# Nanobody substitutions against a PilZ domain-containing protein

An exposed leucine on a strand marks this site on a PilZ domain-containing protein from a Nitrospirota bacterium. Polar strand residues run beside it, with a histidine and an arginine farther along the surface. All structures and binding effects described here come from computer modelling, not from experiment.

Target sequence: MDRRQHRRVPVCYLSTFSTEKKTVGNAVVLDISLGGCRVHSIALVDPGTQVDLQIALPNQPVPFAVKRALVRWARRREFGVSFMSLRPEEQESLRRLMLSARAREPIFSAGV

Starting nanobody: EVQLVESGGGLVQAGDSLRLSCTASGRTSNIIGWAWFRQAPGKEREFVSVISLEDGITDYADSVRGRFSISADSAKNTVYLQMNSLKPEDTAVYYCAVWSRGRSSSRFSTELSPHWGQGTQVTVSS

Co-folded model of the target and the binder:
């Protein structure tokens, strides 16, 4: 039985985010799962902030958009979000993204 | 469409400095930020540095903070990475990337146009 409970895939995708207060930040998605992602950002955000994310996918002209992601934690110019309300189309796109990312990434040896 | 070409890599000794360049061509008027990434053999690609052209703010991965400096020359559509006090652990292929604002002209709307170059090899021997 696989004891790893989190299916986080390390990635390095350019992204942007915006908040309800019209703050816009350039960001880099550092890992991603079906439930959320970890993001590097120069712009600081507080836990509890809702953001809309756009994530640039390799070889795709249209960014993957996630609306109403919730910032769960923030530390050292990184923040983690939970995807709060994915539509079925968004969830399927995220599944395809994660499968494609895993196929291109090196095999990890870290204790996950 | 934006094309990126990295240059400036090479073989150096620990403690040396090296300056990488990345020049964009094509549709460059919409660039709003630049980043550098690197990938060492057998490791994941990792973030190195970022600059936002909208406010000039920069940031760095902890592993390079204080040693690397990012800058941009918008007139030349070029980003630079000055790498000082190089260590063998800095050995990697270095890639640049850009954020571009999309064809939609809303100032509150950003469309990503992720473009990766082919990379430039940096090798630091001890």
């Amino acid at each position: 039985m696989d004891r790893r409970q989190h299916r986080r895939v390390p990635v390095c995708y350019l992204s942007t985010f915006s908040t309800e207060k019209k703050t816009v930040g350039n960001a880099v998605v550092l890992d991603i799962s079906l439930g959320g992602c970890r993001v590097h950002s120069i712009a600081l955000v507080d836990p509890g902030t809702q953001v809309d994310l756009q994530i640039a996918l390799p070889n795709q002209p249209v960014p993957f958009a996630v609306k109403r992601a919730l910032v769960r934690w923030a530390r050292r110019r990184e923040f983690g979000v939970s995807f709060m309300s994915l539509r079925p189309e968004e969830q399927e796109s995220l599944r395809r993204l994660m499968l494609s990312a895993r196929a291109r990434e090196p095999i990890f040896s870290a204790g996950v | 469409e934006v094309q990126l070409v990295e240059s400036g890599g090479g073989l150096v000794q620990a403690g040396d400095s090296l300056r990488l360049s990345c020049t964009a061509s094509g549709r460059t008027s919409n660039i709003i930020g630049w980043a550098w990434f690197r990938q060492a053999p057998g490791k994941e690609r990792e973030f190195v540095s970022v600059i936002s052209l909208e406010d000039g703010i920069t940031d760095y991965a902890d592993s390079v903070r204080g040693r690397f400096s990012i800058s941009a020359d918008s007139a030349k559509n070029t980003v630079y990475l000055q790498m000082n006090s190089l260590k063998p652990e800095d050995t990697a292929v270095y890639y640049c990337a850009v954020w571009s604002r999309g064809r939609s002209s809303s100032r509150f709307s950003t469309e990503l146009s992720p473009h990766w170059g082919q990379g430039t090899q940096v090798t630091v021997s001890s």

Numbering is sequential along each chain, with no antibody scheme. Initially, binder F37 and W99 cover that leucine, target L14, and nearby V28, while binder D59 meets target H40 and R77. Each mutant derives from, and is compared with, the working design, the best so far. Substitutions are always in the binder.

Mutant 1. The substitutions are I to Y at position 32 (CDR1), I to R at 57 (CDR2) and T to R at 110 (CDR3). The old residues graze target N26, rest on I42 and contact T16, respectively. Predicted affinity rises, and this becomes the working design. Y32 hydrogen-bonds to target T16 and lies against N26, R57 stays on I42, and R110 touches V24 while its backbone bonds to Q54. Added polar contacts may help, but the contributions cannot be separated.

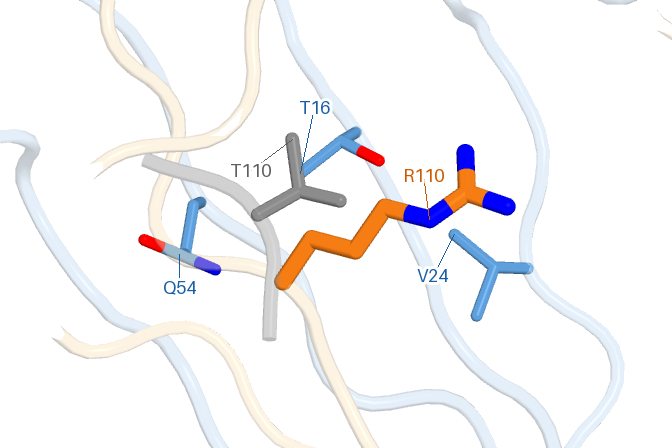
T to R at position 110 near target T16, V24 and Q54, with the old side chain gray, the new one orange and target residues blue. These views use one predicted model apiece and draw its polar contacts as dashes; the description keeps to bonds found in a majority of the models.

Mutant 2. CDR3 takes L to N at position 112 and P to A at 114. L112 lies across target S15, Q54, A56 and P63, with a backbone bond to Q54; P114 touches L14 and A56. The modelled interaction gets stronger, so both carry forward. The binder repositions, with N112 against target V24 and A114 still on L14. Removing proline may free the loop, although the paired change leaves the cause open.

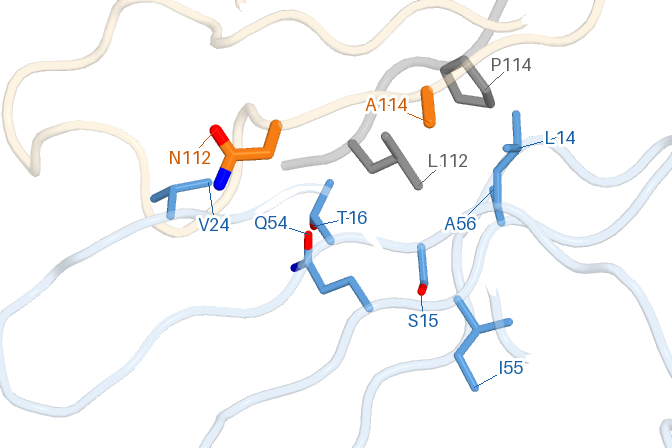
L to N at 112 and P to A at 114, with target L14, S15, T16, Q54 and A56.

Mutant 3. D to L at position 59 (CDR2) accompanies S to D at 109 and S to T at 113 (CDR3). D59 forms a salt bridge with target R77, S109 brushes Q54, and S113 has no lasting contact. The combination is predicted to be severely damaging. No reliable binding arrangement emerges. Leucine cannot pair with arginine's charge, making position 59 a plausible but unproven cause.

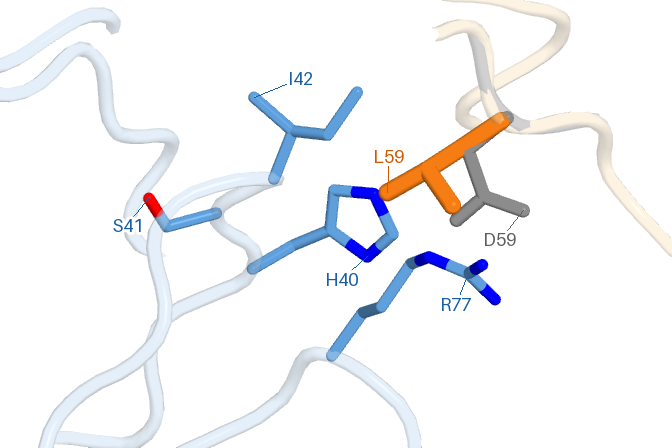
D to L at 59, overlaid on the earlier pose, with target H40, S41, I42 and R77.

Mutant 4. F to V at position 108 replaces a CDR3 residue with no consistent target contact. This is predicted to be tolerated, with no clear gain, and the working design stands. V108 touches target T16, F17, S18, D52 and Q54, and binder R107 pairs with target D52 but also approaches the positive K67. Extra contacts here apparently bring little net benefit.

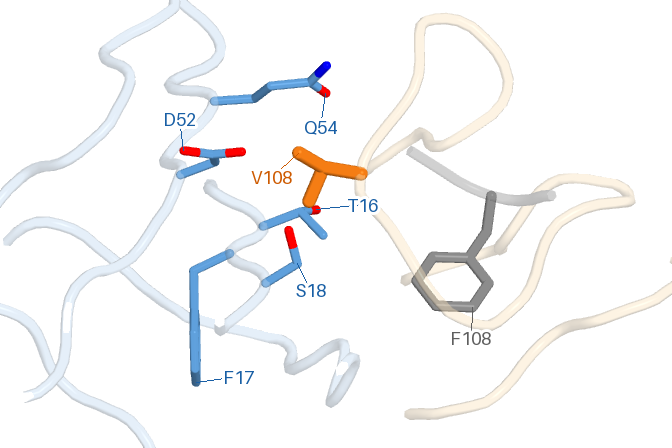
F to V at 108, the old binder overlaid on the new pose, with target T16, F17, S18, D52 and Q54.

Mutant 5. R to Y at position 57 alters a side chain resting on target I42. The mutant is expected to be a weaker binder and is dropped. Tyrosine hardly reaches I42, and binder D62 loses its salt bridge to target R76. A rigid ring may fit here less easily than a flexible chain.

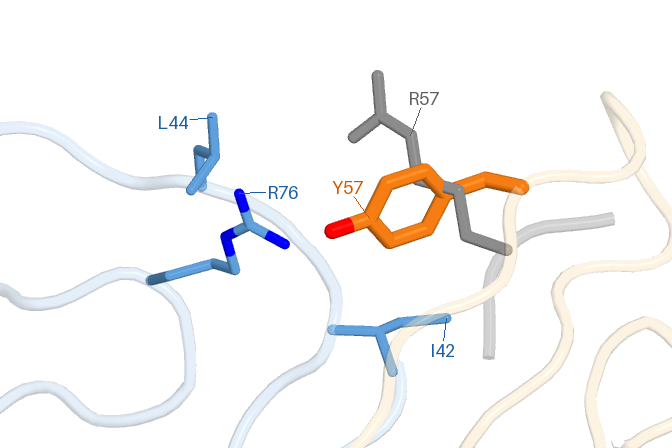
R to Y at 57, with target I42, L44 and R76.

Mutant 6. N to L at position 112, where asparagine touches target V24, restores the original residue. The change is computed to be favorable and enters the working design. The pose moves: L112 covers target S15, T16 and Q54 and regains its backbone bond to Q54. Binder F37 returns to target L14, while binder S52 and D59 hydrogen-bond to target N26 and H40. Leucine probably seats the loop against these strands. This design outperforms mutant 1 in prediction yet differs only by A114, which points to alanine as the source of mutant 2's gain.

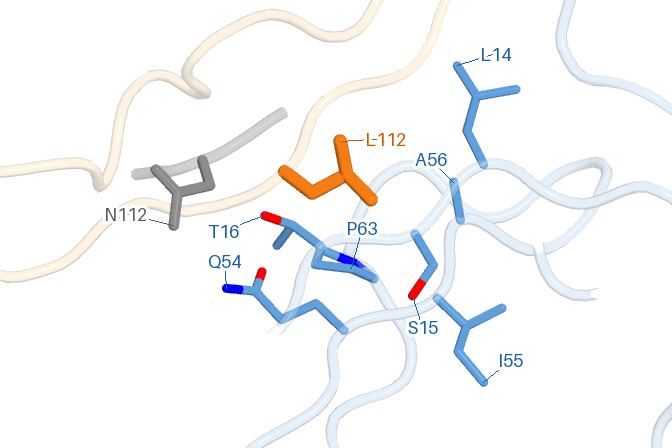
N to L at 112, with target L14, S15, T16, Q54, I55, A56 and P63.

Mutant 7. L to I at position 112 moves the branch point of the side chain covering target S15, T16 and Q54. Predicted affinity falls. Isoleucine keeps those contacts and adds target L14, A56 and P63, but binder S52 loses its bond to target N26. Shape seems to matter beyond hydrophobicity, though the local contacts do not explain the decline.

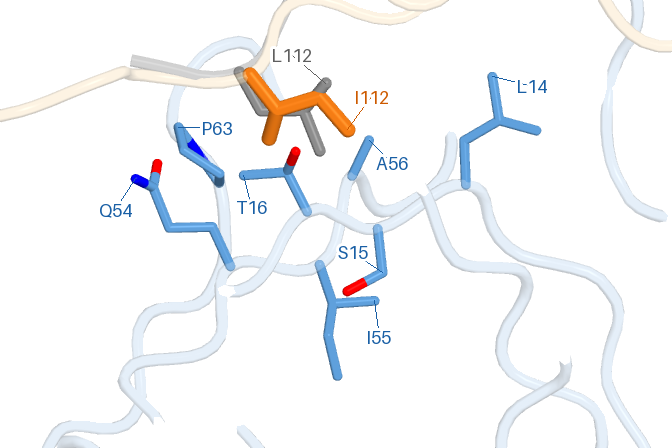
L to I at 112, with target L14, S15, T16, Q54, I55, A56 and P63.

Mutant 8. S to W at position 52 replaces the CDR2 hydroxyl bonded to target N26. The result is computed to be unfavorable. Tryptophan spreads over target V24, G25 and N26 without that bond, and binder W99 loses touch with target A27. The bulky ring may disturb neighboring packing.

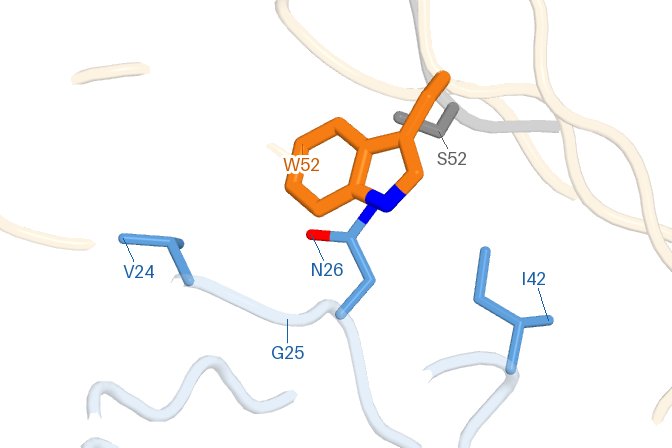
S to W at 52, with target V24, G25, N26 and I42.

Mutant 9. A to G at position 114 removes a methyl group lying against target L14. The modelled interaction gets much weaker. Glycine only skims target L14 and A56. Lost hydrophobic contact and a more flexible backbone could both contribute.

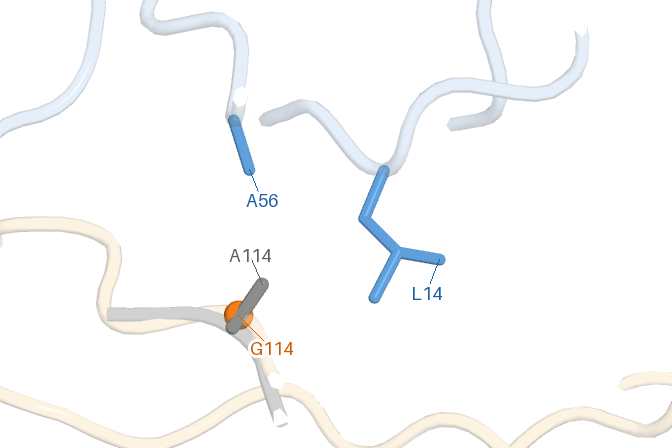
A to G at 114, with target L14 and A56.

Mutant 10. L to D at position 112 puts a charge where leucine meets target S15, T16 and Q54. A far weaker binder is expected. The pose changes and D112 only grazes target V24; binder F37, S52 and D59 lose their links to target L14, N26 and H40, respectively. A carboxylate is costly to strip of water, which probably keeps it out of leucine's place.

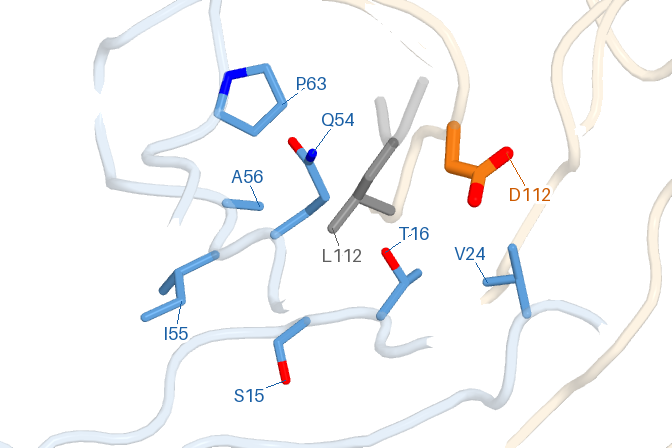
L to D at 112, with target S15, T16, V24, Q54, I55, A56 and P63.

Mutant 11. This combines Y to I at position 32, R to I at 57 and R to P at 110. Y32 touches target N26, R57 rests on I42 and bonds to its backbone, and R110's backbone bonds to Q54. Predicted affinity drops sharply. In a shifted pose, I32 gains a backbone bond to target N26 and I57 still touches I42, but the old bonds from 57 and 110 disappear. Proline restricts the backbone and lacks an amide hydrogen, so it is one suspect.

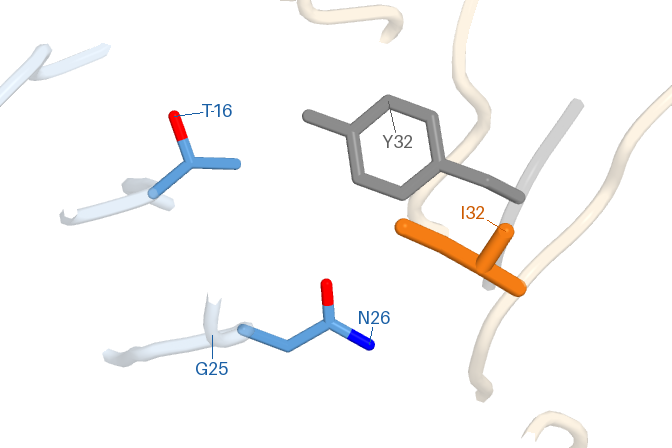
Y to I at 32, with target T16, G25 and N26.

Mutant 12. Y to I at position 32 now joins S to N at 52 and E to L at 111 (CDR3). Y32 and S52 both engage target N26, and E111 touches P63. Together they are computed to be strongly unfavorable. I32 bonds to target N26 through its backbone, N52 scarcely meets N26 or I42, and L111 remains on P63. Poorer packing and bonding around N26 may be responsible.

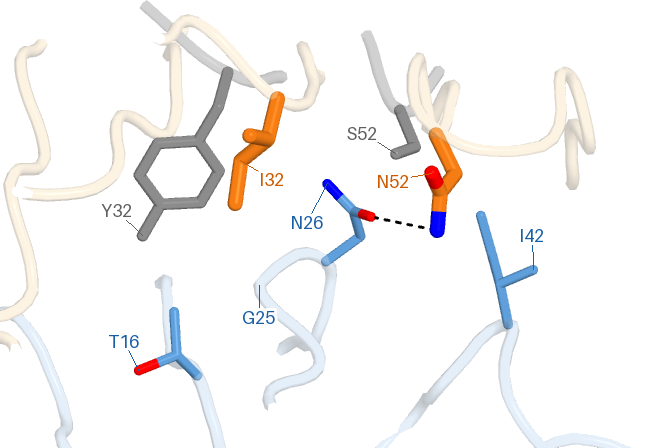
Y to I at 32 and S to N at 52, with target T16, G25, N26 and I42.

Mutant 13. The substitutions are Y to W at position 32, R to L at 110 and L to G at 112. Y32 contacts target N26, both CDR3 residues bond to Q54, and L112 also covers S15 and T16. The set is predicted to be highly damaging. W32 stays on target N26, but the binder shifts, L110 takes over leucine's patch and G112 loses steady contact. Binder A114 and W116 leave target L14, suggesting that the relocated leucine holds the loop in a poorer position.

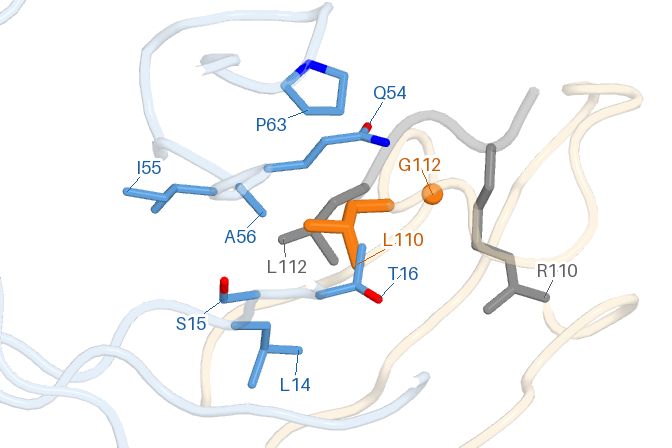
R to L at 110 and L to G at 112, the old binder overlaid on the new pose, with target L14, S15, T16 and Q54.

Mutant 14. R to S at position 57 and R to T at 110 replace residues bonded to target I42 and Q54, respectively. Predicted affinity is essentially unchanged, and the working design stays. S57 still touches target I42, and T110 keeps the backbone bond to Q54. Neither arginine appears essential, unless the two effects cancel.

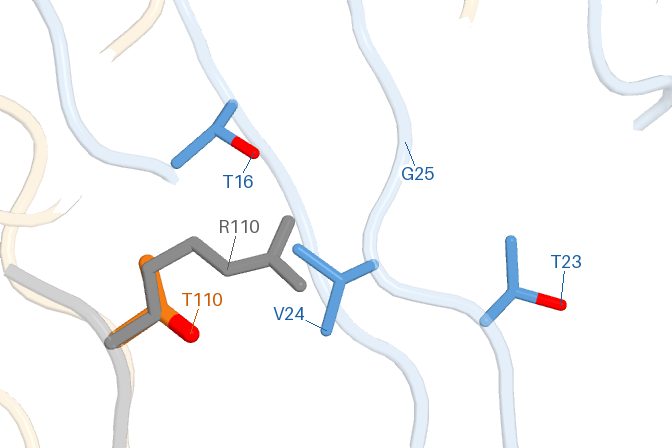
R to T at 110, with target T16, T23, V24 and G25.

Mutant 15. D to E at position 59 comes with E to H at 111 and L to D at 112. D59 engages target H40 and R77, E111 touches P63, and L112 covers S15, T16 and Q54. The modelled interaction weakens greatly. In an altered pose, E59 retains the salt bridge but loses target H40, H111 brushes Q54, and D112 touches only T16. Given mutant 10, D112 could suffice to explain this.

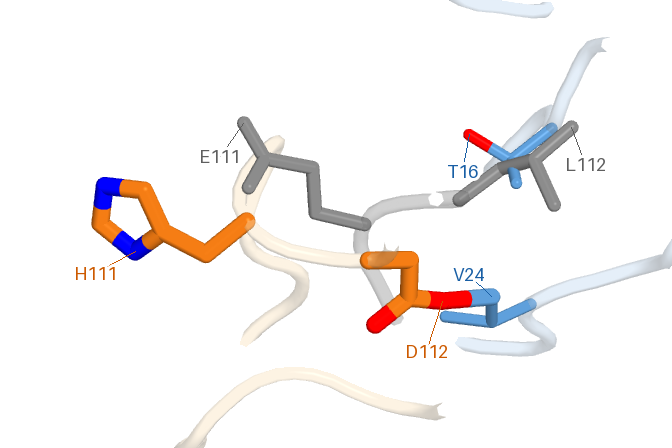
L to D at 112 and E to H at 111, the old binder overlaid on the new pose, with target T16 and V24.

Mutant 16. S to G at position 52 and D to Y at 59 replace the partners of target N26 and of H40 and R77. This is expected to be a much weaker binder. The model finds no dependable placement, perhaps because CDR2 gives up its hydroxyl and its carboxylate together.

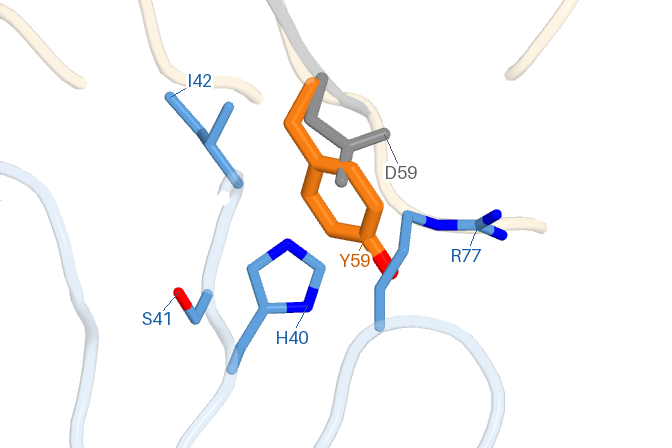
D to Y at 59, overlaid on the earlier pose, with target H40, S41, I42 and R77.

Mutant 17. G to R at position 33 adds a long side chain where CDR1 only skims target N26. Predicted affinity falls steeply. R33 hydrogen-bonds to target N26, but the binder moves, its S52 loses N26, and its F37 leaves target C12 and L14. Making room for arginine likely costs more than the new bond returns.

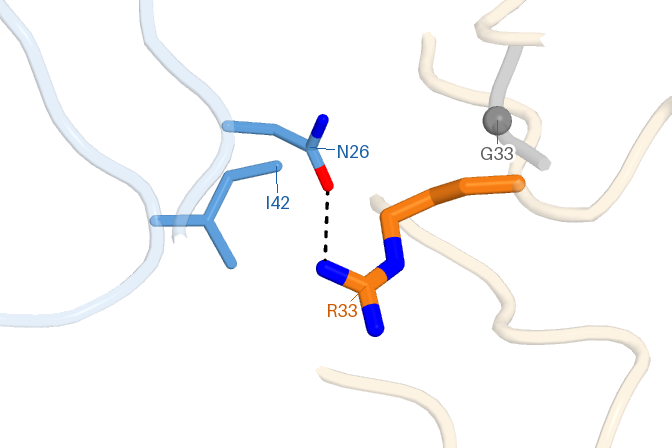
G to R at 33, with target N26 and I42.

Mutant 18. D to Y at position 59 is paired with W to Y at 99 (CDR3). D59 engages target H40 and R77; W99 covers L14, N26, A27 and V28 and bonds to the S15 backbone. The pair is computed to be very unfavorable. No trustworthy complex results. Losing the charge, the broad indole ring or both could account for it.

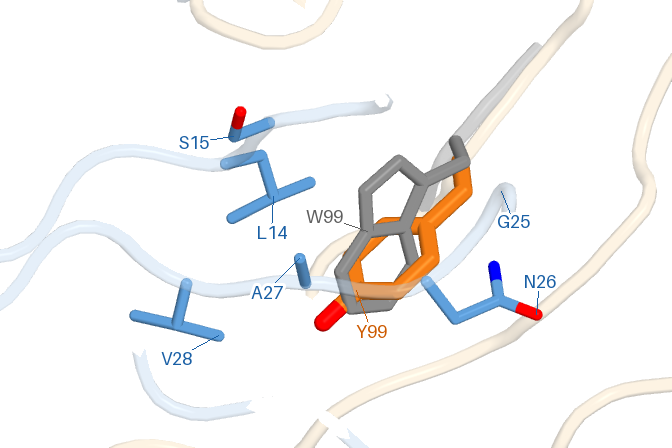
W to Y at 99, overlaid on the earlier pose, with target L14, S15, G25, N26, A27 and V28.

The best design is mutant 6, which differs from the start by Y32, R57, R110 and A114. It is predicted to bind far more strongly, with a confidently modelled interface.

Final nanobody: EVQLVESGGGLVQAGDSLRLSCTASGRTSNIYGWAWFRQAPGKEREFVSVISLEDGRTDYADSVRGRFSISADSAKNTVYLQMNSLKPEDTAVYYCAVWSRGRSSSRFSRELSAHWGQGTQVTVSS

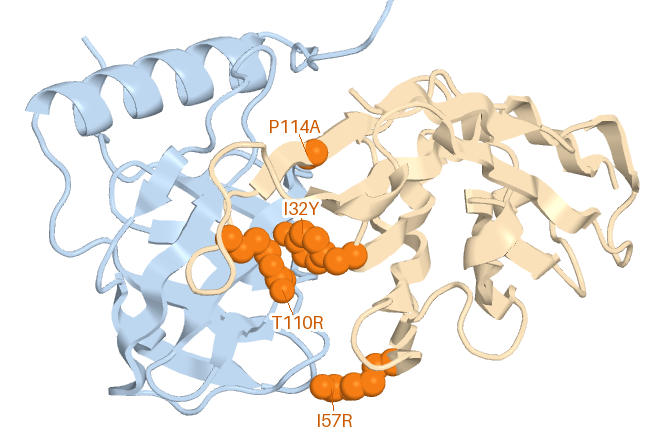
The final complex, with the target pale blue, the binder pale orange and side chains that differ from the start as orange spheres.

The predictions favor hydrophobic cover over target L14, supplied by binder F37, A97, W99, A114 and W116. At binder position 114 they prefer alanine to both proline and glycine. At 112 they prefer leucine, lying on target S15, T16 and Q54, to isoleucine, asparagine or aspartate. Backbone bonds from 110 and 112 to target Q54 accompany that fit.

Around target N26, the predictions favor a small hydroxyl at binder 52 and glycine at 33, with bulk at either best avoided. Aspartate at binder 59 suits target H40 and R77. It is worth keeping, as are Y32 and W99, although none was changed alone. Binder positions 57, 108 and 110 look more permissive, apart from tyrosine at 57 and possibly proline at 110. Overall, the predictions favor preserving the L14 packing and the bonds to N26 and H40 over adding contacts that displace them.